# Editing an antibody Fv against CutA1

The target was the divalent ion tolerance protein CutA1.

Target sequence: MTDIVIAQTTVDDEDQAMALARGAVESKLAAGAHIDAPFTAVYWWKSEIETAREWRISYMTTVARLPELEAWVSERHSYEVPQWVTLPVTGGSGAYLSWVVEETTKL

Starting Fv, numbered sequentially along each chain: VH: QVQLVQSGAEVKKPGASVKVSCKASGYTDTNYRLNWMRQAPGQGLEWMGWIFPSRGRTTYADKFQGRVTFTLDTSISTAYMELSRLRSDDTAVYYCARADPDDSIPGLYKWGQGTLVTVSS VL: DVVMTQSPLSLPVTLGQPASISCRSSQSQLTSTGARFLHWYLQKPGQSPQLLIYLASNRAWGVPDRFSGSGSGTDFTLKISRVEAEDVGVYYCMQSLNGRSTFGQGTKLEIK

The predicted pose of the binder on its target:
Amino acid sequence: MTDIVIAQTTVDDEDQAMALARGAVESKLAAGAHIDAPFTAVYWWKSEIETAREWRISYMTTVARLPELEAWVSERHSYEVPQWVTLPVTGGSGAYLSWVVEETTKL
Amino acid sequence: QVQLVQSGAEVKKPGASVKVSCKASGYTDTNYRLNWMRQAPGQGLEWMGWIFPSRGRTTYADKFQGRVTFTLDTSISTAYMELSRLRSDDTAVYYCARADPDDSIPGLYKWGQGTLVTVSS
Amino acid sequence: DVVMTQSPLSLPVTLGQPASISCRSSQSQLTSTGARFLHWYLQKPGQSPQLLIYLASNRAWGVPDRFSGSGSGTDFTLKISRVEAEDVGVYYCMQSLNGRSTFGQGTKLEIK
Repeated sequence: MTDIVIAQTTVDDEDQAMALARGAVESKLAAGAHIDAPFTAVYWWKSEIETAREWRISYMTTVARLPELEAWVSERHSYEVPQWVTLPVTGGSGAYLSWVVEETTKL
Repeated sequence: QVQLVQSGAEVKKPGASVKVSCKASGYTDTNYRLNWMRQAPGQGLEWMGWIFPSRGRTTYADKFQGRVTFTLDTSISTAYMELSRLRSDDTAVYYCARADPDDSIPGLYKWGQGTLVTVSS
Repeated sequence: DVVMTQSPLSLPVTLGQPASISCRSSQSQLTSTGARFLHWYLQKPGQSPQLLIYLASNRAWGVPDRFSGSGSGTDFTLKISRVEAEDVGVYYCMQSLNGRSTFGQGTKLEIK
């Protein structure tokens, strides 16, 4: 287990995806952010199955920064209750993991 | 720095509507929640909801659902809160507020100056 | 709906003495990642509210270190280690979890 986590959210607008990705990196809340190609989401919502076109943002960040990142994303997200999930990083190259820590240190 | 500048005080009769403006100035993006609050004289703060300017999505507190509408004019960086069917207990100072885009701090950091709305016969 | 209950509602304090304000939530404000969606604001007389504490325990920029926040789940506390004249005003807690916010009733801090 490392101190690194991947945090993920989704939006239905590409410009918002870019804003959430760039803003988190600029604020040192994440070392990097990946925006996936758009995908089809299928899910239950208010007793109906919905289909939507969405973009996923994956943040490379630390356990220490995660609470602030969650709150920052929440306040800048157009969904009332956005998807927010975290994935532990169980290992990686030392240089890459060190870089994530360095780029998420508060200024 | 981002500033939120609200419209001036208003006096209204019961049953009327009021529309309060909140103009962003300085560098401002549109990918943020703009919250509306009110405060009756001598009373506490009350959250009314938010609008997300770039998407036009709104969330209203249950108490105001059906009476409040948040709108935008993006060409002049201005949000509006309209409250209909006014009653005397709607007399309050109305505020807009948002997180600061230049800071990683969550929470409502930037507040408008407030707009007094008086409802009296 | 989440209800936020503050106590006391009125808090007279002697200059230089400590002060403590409690905020209780009807629902937990803690996420599985450890985020605590509870914030504190001060409204000085005649002013708009200003952010003091975010995410339960973090001071906003420019807030003196005599202010501290603590708590988790449903119970939160704001402390002022030594009250100064400029601390007069109404203190509010606010929860912001799940895209909807609720303020406590407010605590009026006065110098006696």

All structures and effects of edits were predicted by computer rather than measured.

## VH R33->N and VL R100->Q

With VH R33->N and VL R100->Q, the predicted interface was far worse than that of the starting design, which remained the incumbent. In CDR-H1, R33 had hydrogen-bonded to the target backbone at S74, H77, Y79 and E80, whereas the shorter asparagine reached only S74 and E75. In CDR-L3, glutamine replaced a salt bridge to target E80 with a hydrogen bond, and VH T59 lost its bond to that glutamate. Either edit could have been costly, since both loosened the hold on E80.

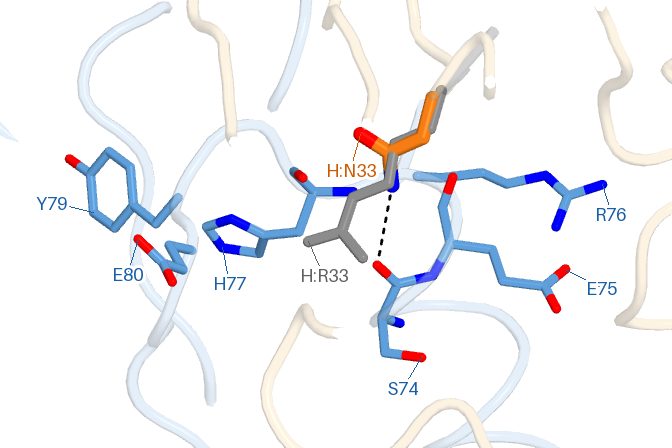
VH R33->N beside target S74, E75, R76, H77, Y79 and E80, with the old side chain gray, the new one orange and target residues blue. The close-ups each come from a single predicted structure, whose polar contacts are dashed; the text counts only contacts that most of the models share.

## VH D100->P and VL G99->S

Predicted affinity following VH D100->P and VL G99->S was essentially unchanged, and neither edit was kept. The CDR-H3 proline preserved a backbone hydrogen bond to target R76. The CDR-L3 serine bonded to the backbone of target E80, which glycine had only grazed. Meanwhile, VH T59 and G107 lost their bonds to target E80 and E75, respectively, perhaps offsetting that gain.

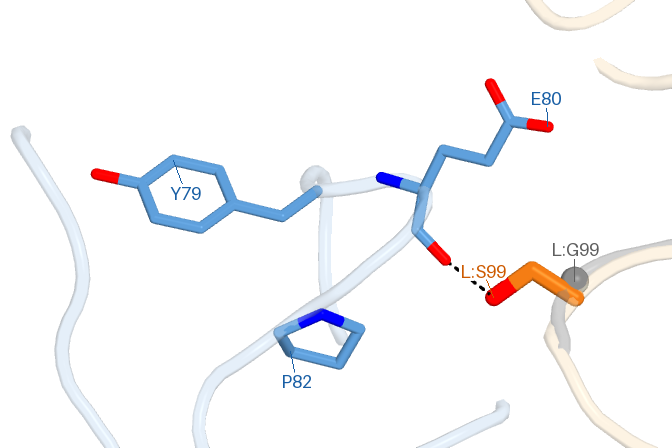
VL G99->S beside target Y79, E80 and P82.

## VH W50->M

The candidate carrying VH W50->M underperformed the incumbent in predicted binding and was dropped. The CDR-H2 tryptophan had rested against target E80, but methionine found no stable contact. VH R57 and T59 also lost hydrogen bonds to target S78 and E80, suggesting that the broad ring helped seat its neighbors against this loop.

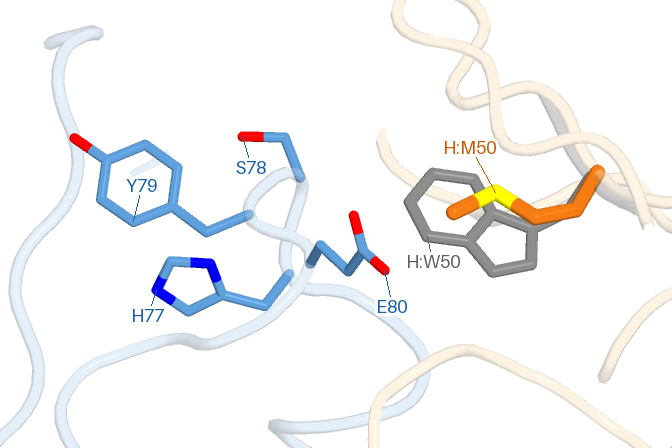
VH W50->M beside target H77, S78, Y79 and E80.

## VH R55->N and VH A99->P

With VH R55->N and A99->P, the modelled interface was better, and this candidate became the incumbent. In CDR-H2, position 55 exchanged salt bridges to target D12 and D13 for a hydrogen bond to S78. In CDR-H3, proline packed against target E75 and R76, which alanine had scarcely reached. Its ring may also have stiffened the loop, although the two contributions could not be separated.

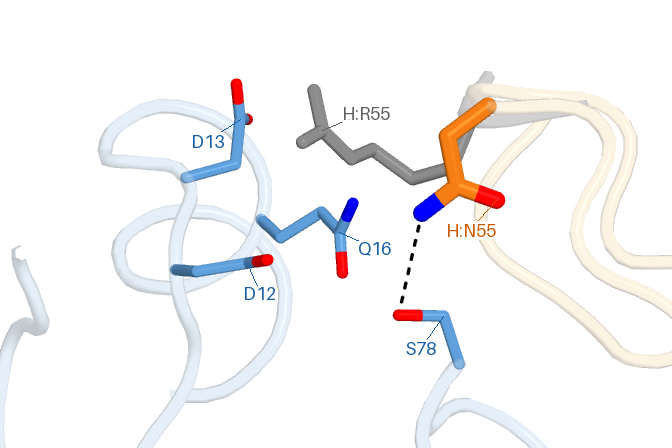
VH R55->N beside target D12, D13, Q16 and S78.

## VH Y109->L

Predicted affinity following VH Y109->L turned out higher, and the edit was carried forward. Neither residue at this CDR-H3 position touched the target consistently, so the contacts did not explain the gain.

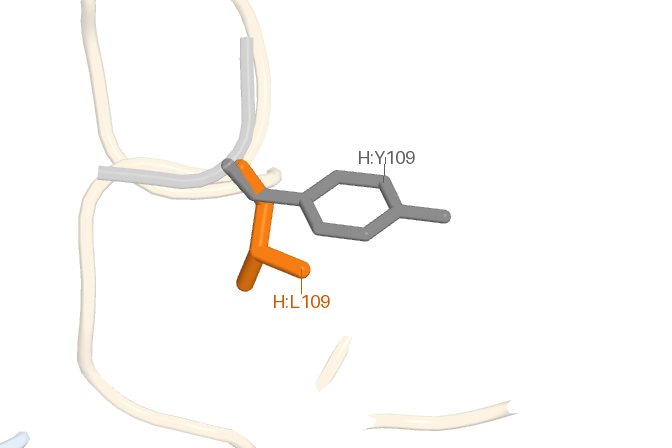
VH Y109->L, with no target residue near enough to draw.

## VH N55->L and VH P106->R

The candidate carrying VH N55->L and P106->R fell far short of the incumbent in predicted binding and was discarded. Leucine lay against target D13 but could not hydrogen-bond to S78. In CDR-H3, a compact proline on target A71 gave way to an arginine spread across L29, E68 and W72, close to the positive charge of target R65. Repulsion and the lost bond may both have contributed.

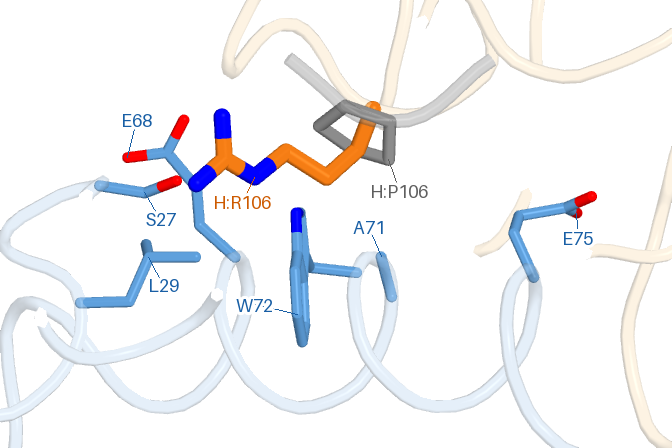
VH P106->R beside target S27, L29, E68, A71, W72 and E75.

## VH N55->H

With VH N55->H, the computed interface was worse than the incumbent's, so asparagine stayed. Histidine packed against target D13, Q16 and S78 but lacked the hydrogen bond to S78. As with leucine, extra bulk appeared to be a poor substitute for a small, well-placed amide.

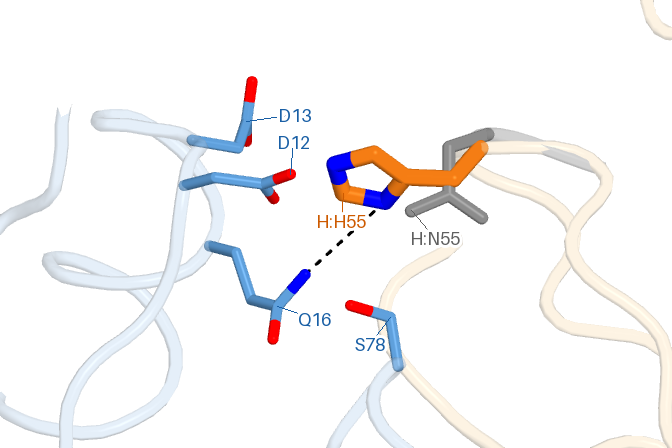
VH N55->H beside target D12, D13, Q16 and S78.

## VH R57->F and VH P106->F

Expected affinity following VH R57->F and P106->F was much lower, and the incumbent stood. In CDR-H2, F57 still touched target S78 but gave up arginine's hydrogen bond there, its salt bridge to D12 and its packing against Y79. VH F106 contacted target A71 as proline had, yet VH P99 and D100 lost contacts with target R76. Lost polar bonds and a disturbed CDR-H3 were both plausible causes.

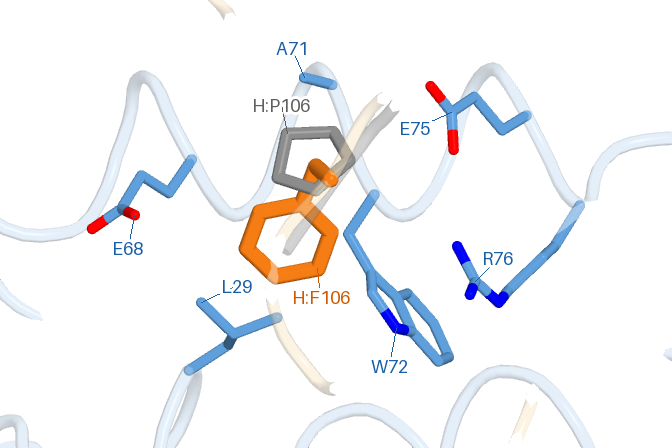
VH P106->F beside target L29, E68, A71, W72, E75 and R76.

## VH W50->N

The candidate carrying VH W50->N was predicted to bind far less well than the incumbent and was set aside. Asparagine did not replace tryptophan's packing against target E80, and VH R33 lost its bond to that residue's backbone. Like methionine, it may have been too small to support the surrounding contacts.

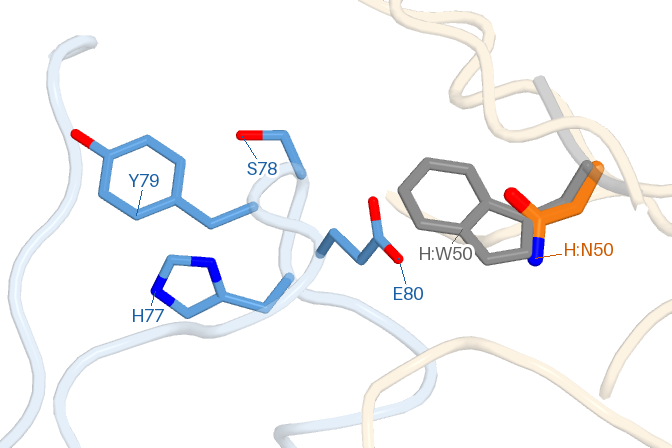
VH W50->N beside target H77, S78, Y79 and E80.

## VH Y32->N and VH S54->L

With VH Y32->N and S54->L, the predicted interface was far worse than the incumbent's, and both edits were dropped. The original residues had only brushed the target. Now N32 in CDR-H1 hydrogen-bonded to target R76, and L54 in CDR-H2 packed against target D13 and Q16, while VH P99 lost contact with R76. The new contacts may have been outweighed by removing a supporting ring or placing leucine against a polar surface.

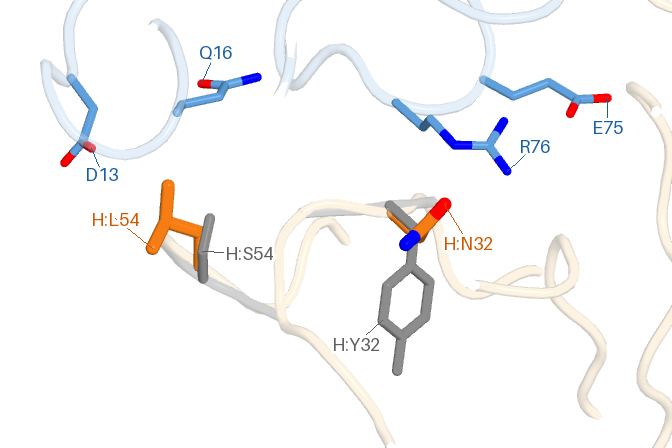
VH S54->L and Y32->N beside target D13, Q16, E75 and R76.

## VH S54->H

Predicted affinity following VH S54->H was about the same, and serine was retained. Serine had lightly touched target Q16, whereas histidine hydrogen-bonded to D13. A peripheral bond competes with water, which may explain why it brought no clear benefit.

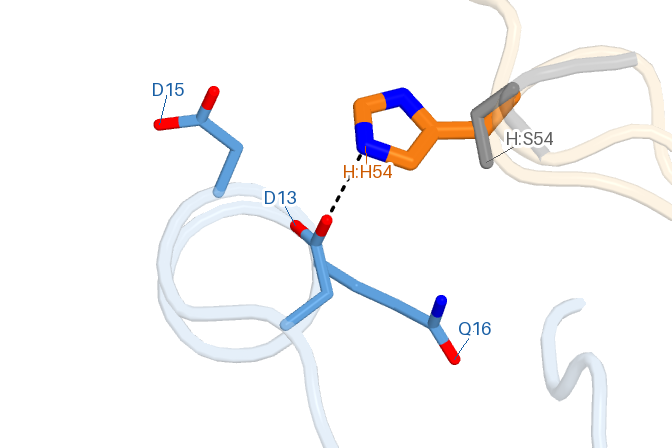
VH S54->H beside target D13, D15 and Q16.

## VH N31->F

The candidate carrying VH N31->F roughly matched the incumbent in modelled binding and was not adopted. The CDR-H1 phenylalanine kept asparagine's contacts with target Q16 and A19 and added D15. This largely polar stretch of helix probably offered little reward for a hydrophobic ring.

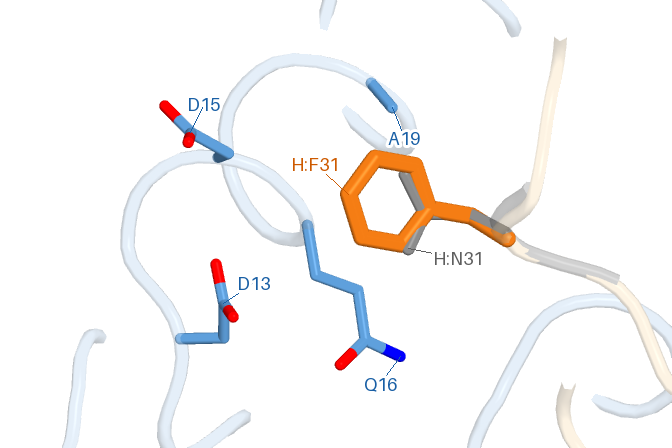
VH N31->F beside target D13, D15, Q16 and A19.

## VL T33->R and VL F37->Y

With VL T33->R and F37->Y, the computed interface was far worse, leaving the incumbent in place. In CDR-L1, T33 had packed against target L66 and hydrogen-bonded to E70, while F37 lay against target E70 and A71. Larger side chains may have crowded this helix, but the candidate could not be placed reliably on the target, so its contacts remained unknown.

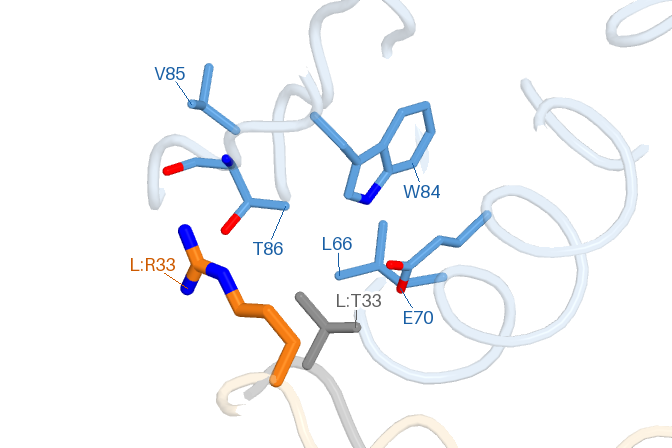
VL T33->R, superimposed on the earlier design's pose, beside target L66, E70, W84, V85 and T86.

## VH Y32->N and VL T31->Y

Expected affinity following VH Y32->N and VL T31->Y turned out lower, and neither edit was kept. This time VH N32, like tyrosine, only skimmed target E75 and R76. In CDR-L1, Y31 lost threonine's hydrogen bond to target E70. That loss may have mattered, although both candidates containing VH N32 fared poorly and neither isolated it.

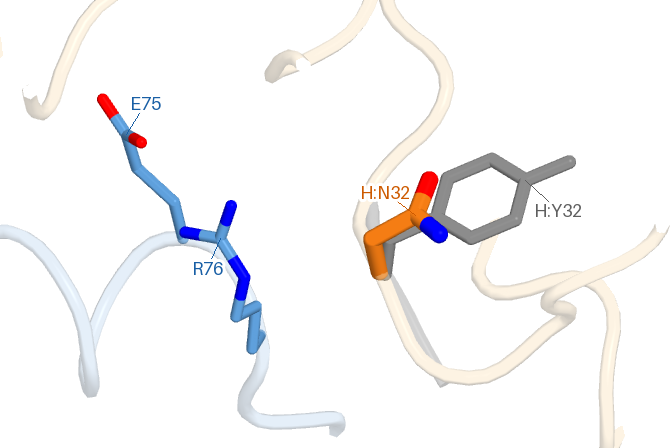
VH Y32->N beside target E75 and R76.

## VH D103->S and VH S104->P

The candidate carrying VH D103->S and S104->P outperformed the incumbent in predicted binding and replaced it. In CDR-H3, position 103 stayed in marginal contact with target W72 and R76, while P104 kept serine's packing against target S27 but lost L29. These contacts offered no clear explanation, though proline may have favored a suitable loop shape.

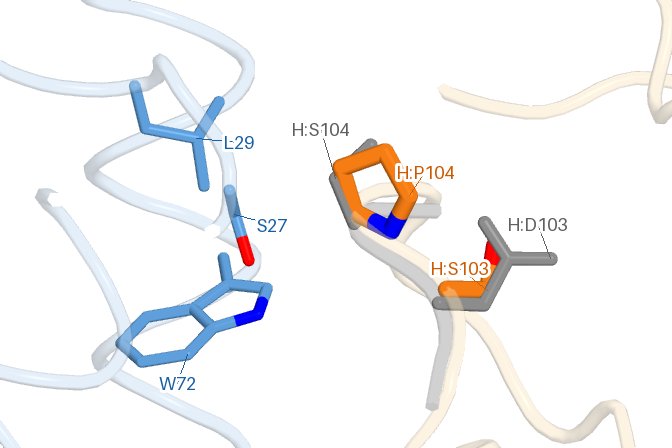
VH S104->P and D103->S beside target S27, L29 and W72.

## VH W50->Y and VL G34->F

With VH W50->Y and VL G34->F, the modelled interface was worse than the incumbent's, and the pair was rejected. Tyrosine only grazed target E80, where tryptophan had packed. In CDR-L1, glycine's faint contact with target P67 gave way to no consistent contact. The smaller ring at VH 50 fitted the earlier pattern, but losing glycine's backbone freedom could also have hurt.

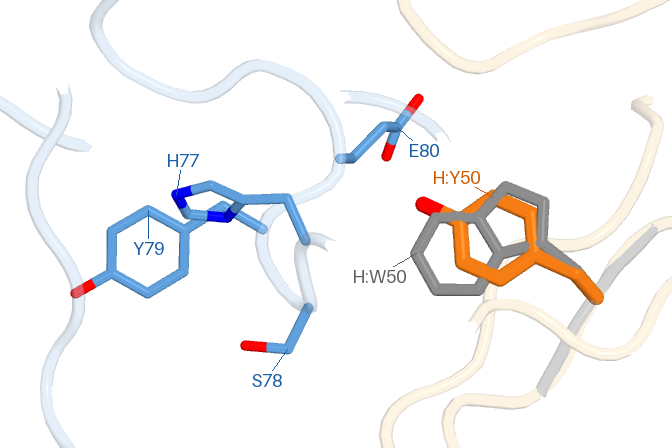
VH W50->Y beside target H77, S78, Y79 and E80.

## The combined edits

The best design overall carried VH R55->N, A99->P, D103->S, S104->P and Y109->L, with VL unchanged. Its interface was confidently predicted and ranked far above that of the start.

Final sequences: VH: QVQLVQSGAEVKKPGASVKVSCKASGYTDTNYRLNWMRQAPGQGLEWMGWIFPSNGRTTYADKFQGRVTFTLDTSISTAYMELSRLRSDDTAVYYCARPDPDSPIPGLLKWGQGTLVTVSS VL: DVVMTQSPLSLPVTLGQPASISCRSSQSQLTSTGARFLHWYLQKPGQSPQLLIYLASNRAWGVPDRFSGSGSGTDFTLKISRVEAEDVGVYYCMQSLNGRSTFGQGTKLEIK

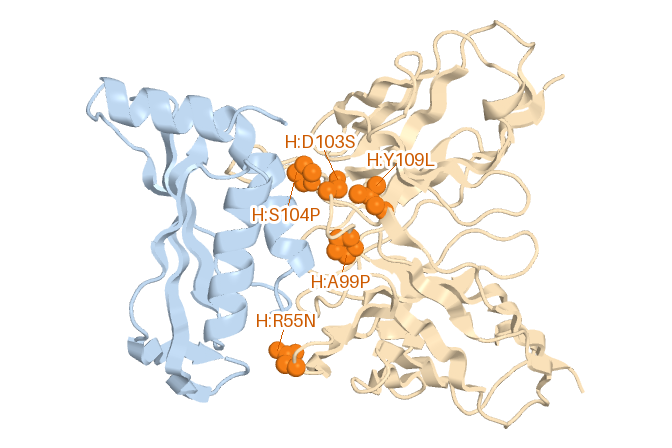
The final complex, with CutA1 pale blue, the Fv pale orange and side chains that differ from the start as orange spheres.

## What the predictions favored against CutA1

The predictions favored a polar grip on the target loop from H77 to E80. VH R33 supplied a long side chain that bonded to its backbone, VL R100 paired with target E80, and VH T59 added a hydrogen bond there. VH W50 provided a broad ring, and every candidate replacing it ranked lower. Target S78 was best served by a small amide at VH 55 and an arginine at VH 57 that also reached target D12.

Along the target helix from L66 to R76, the favored design placed compact prolines at VH 99 and 106, threonine at VL 33 and phenylalanine at VL 37. Leucine at VH 109 and the pairing of VH S103 with P104 helped for reasons the contacts did not reveal.

The predictions argued against trading these polar bonds for bulk or enlarging the residues facing that helix, although much of this evidence came from paired edits. Extra peripheral contacts at VH 31 and 54 brought no predicted gain.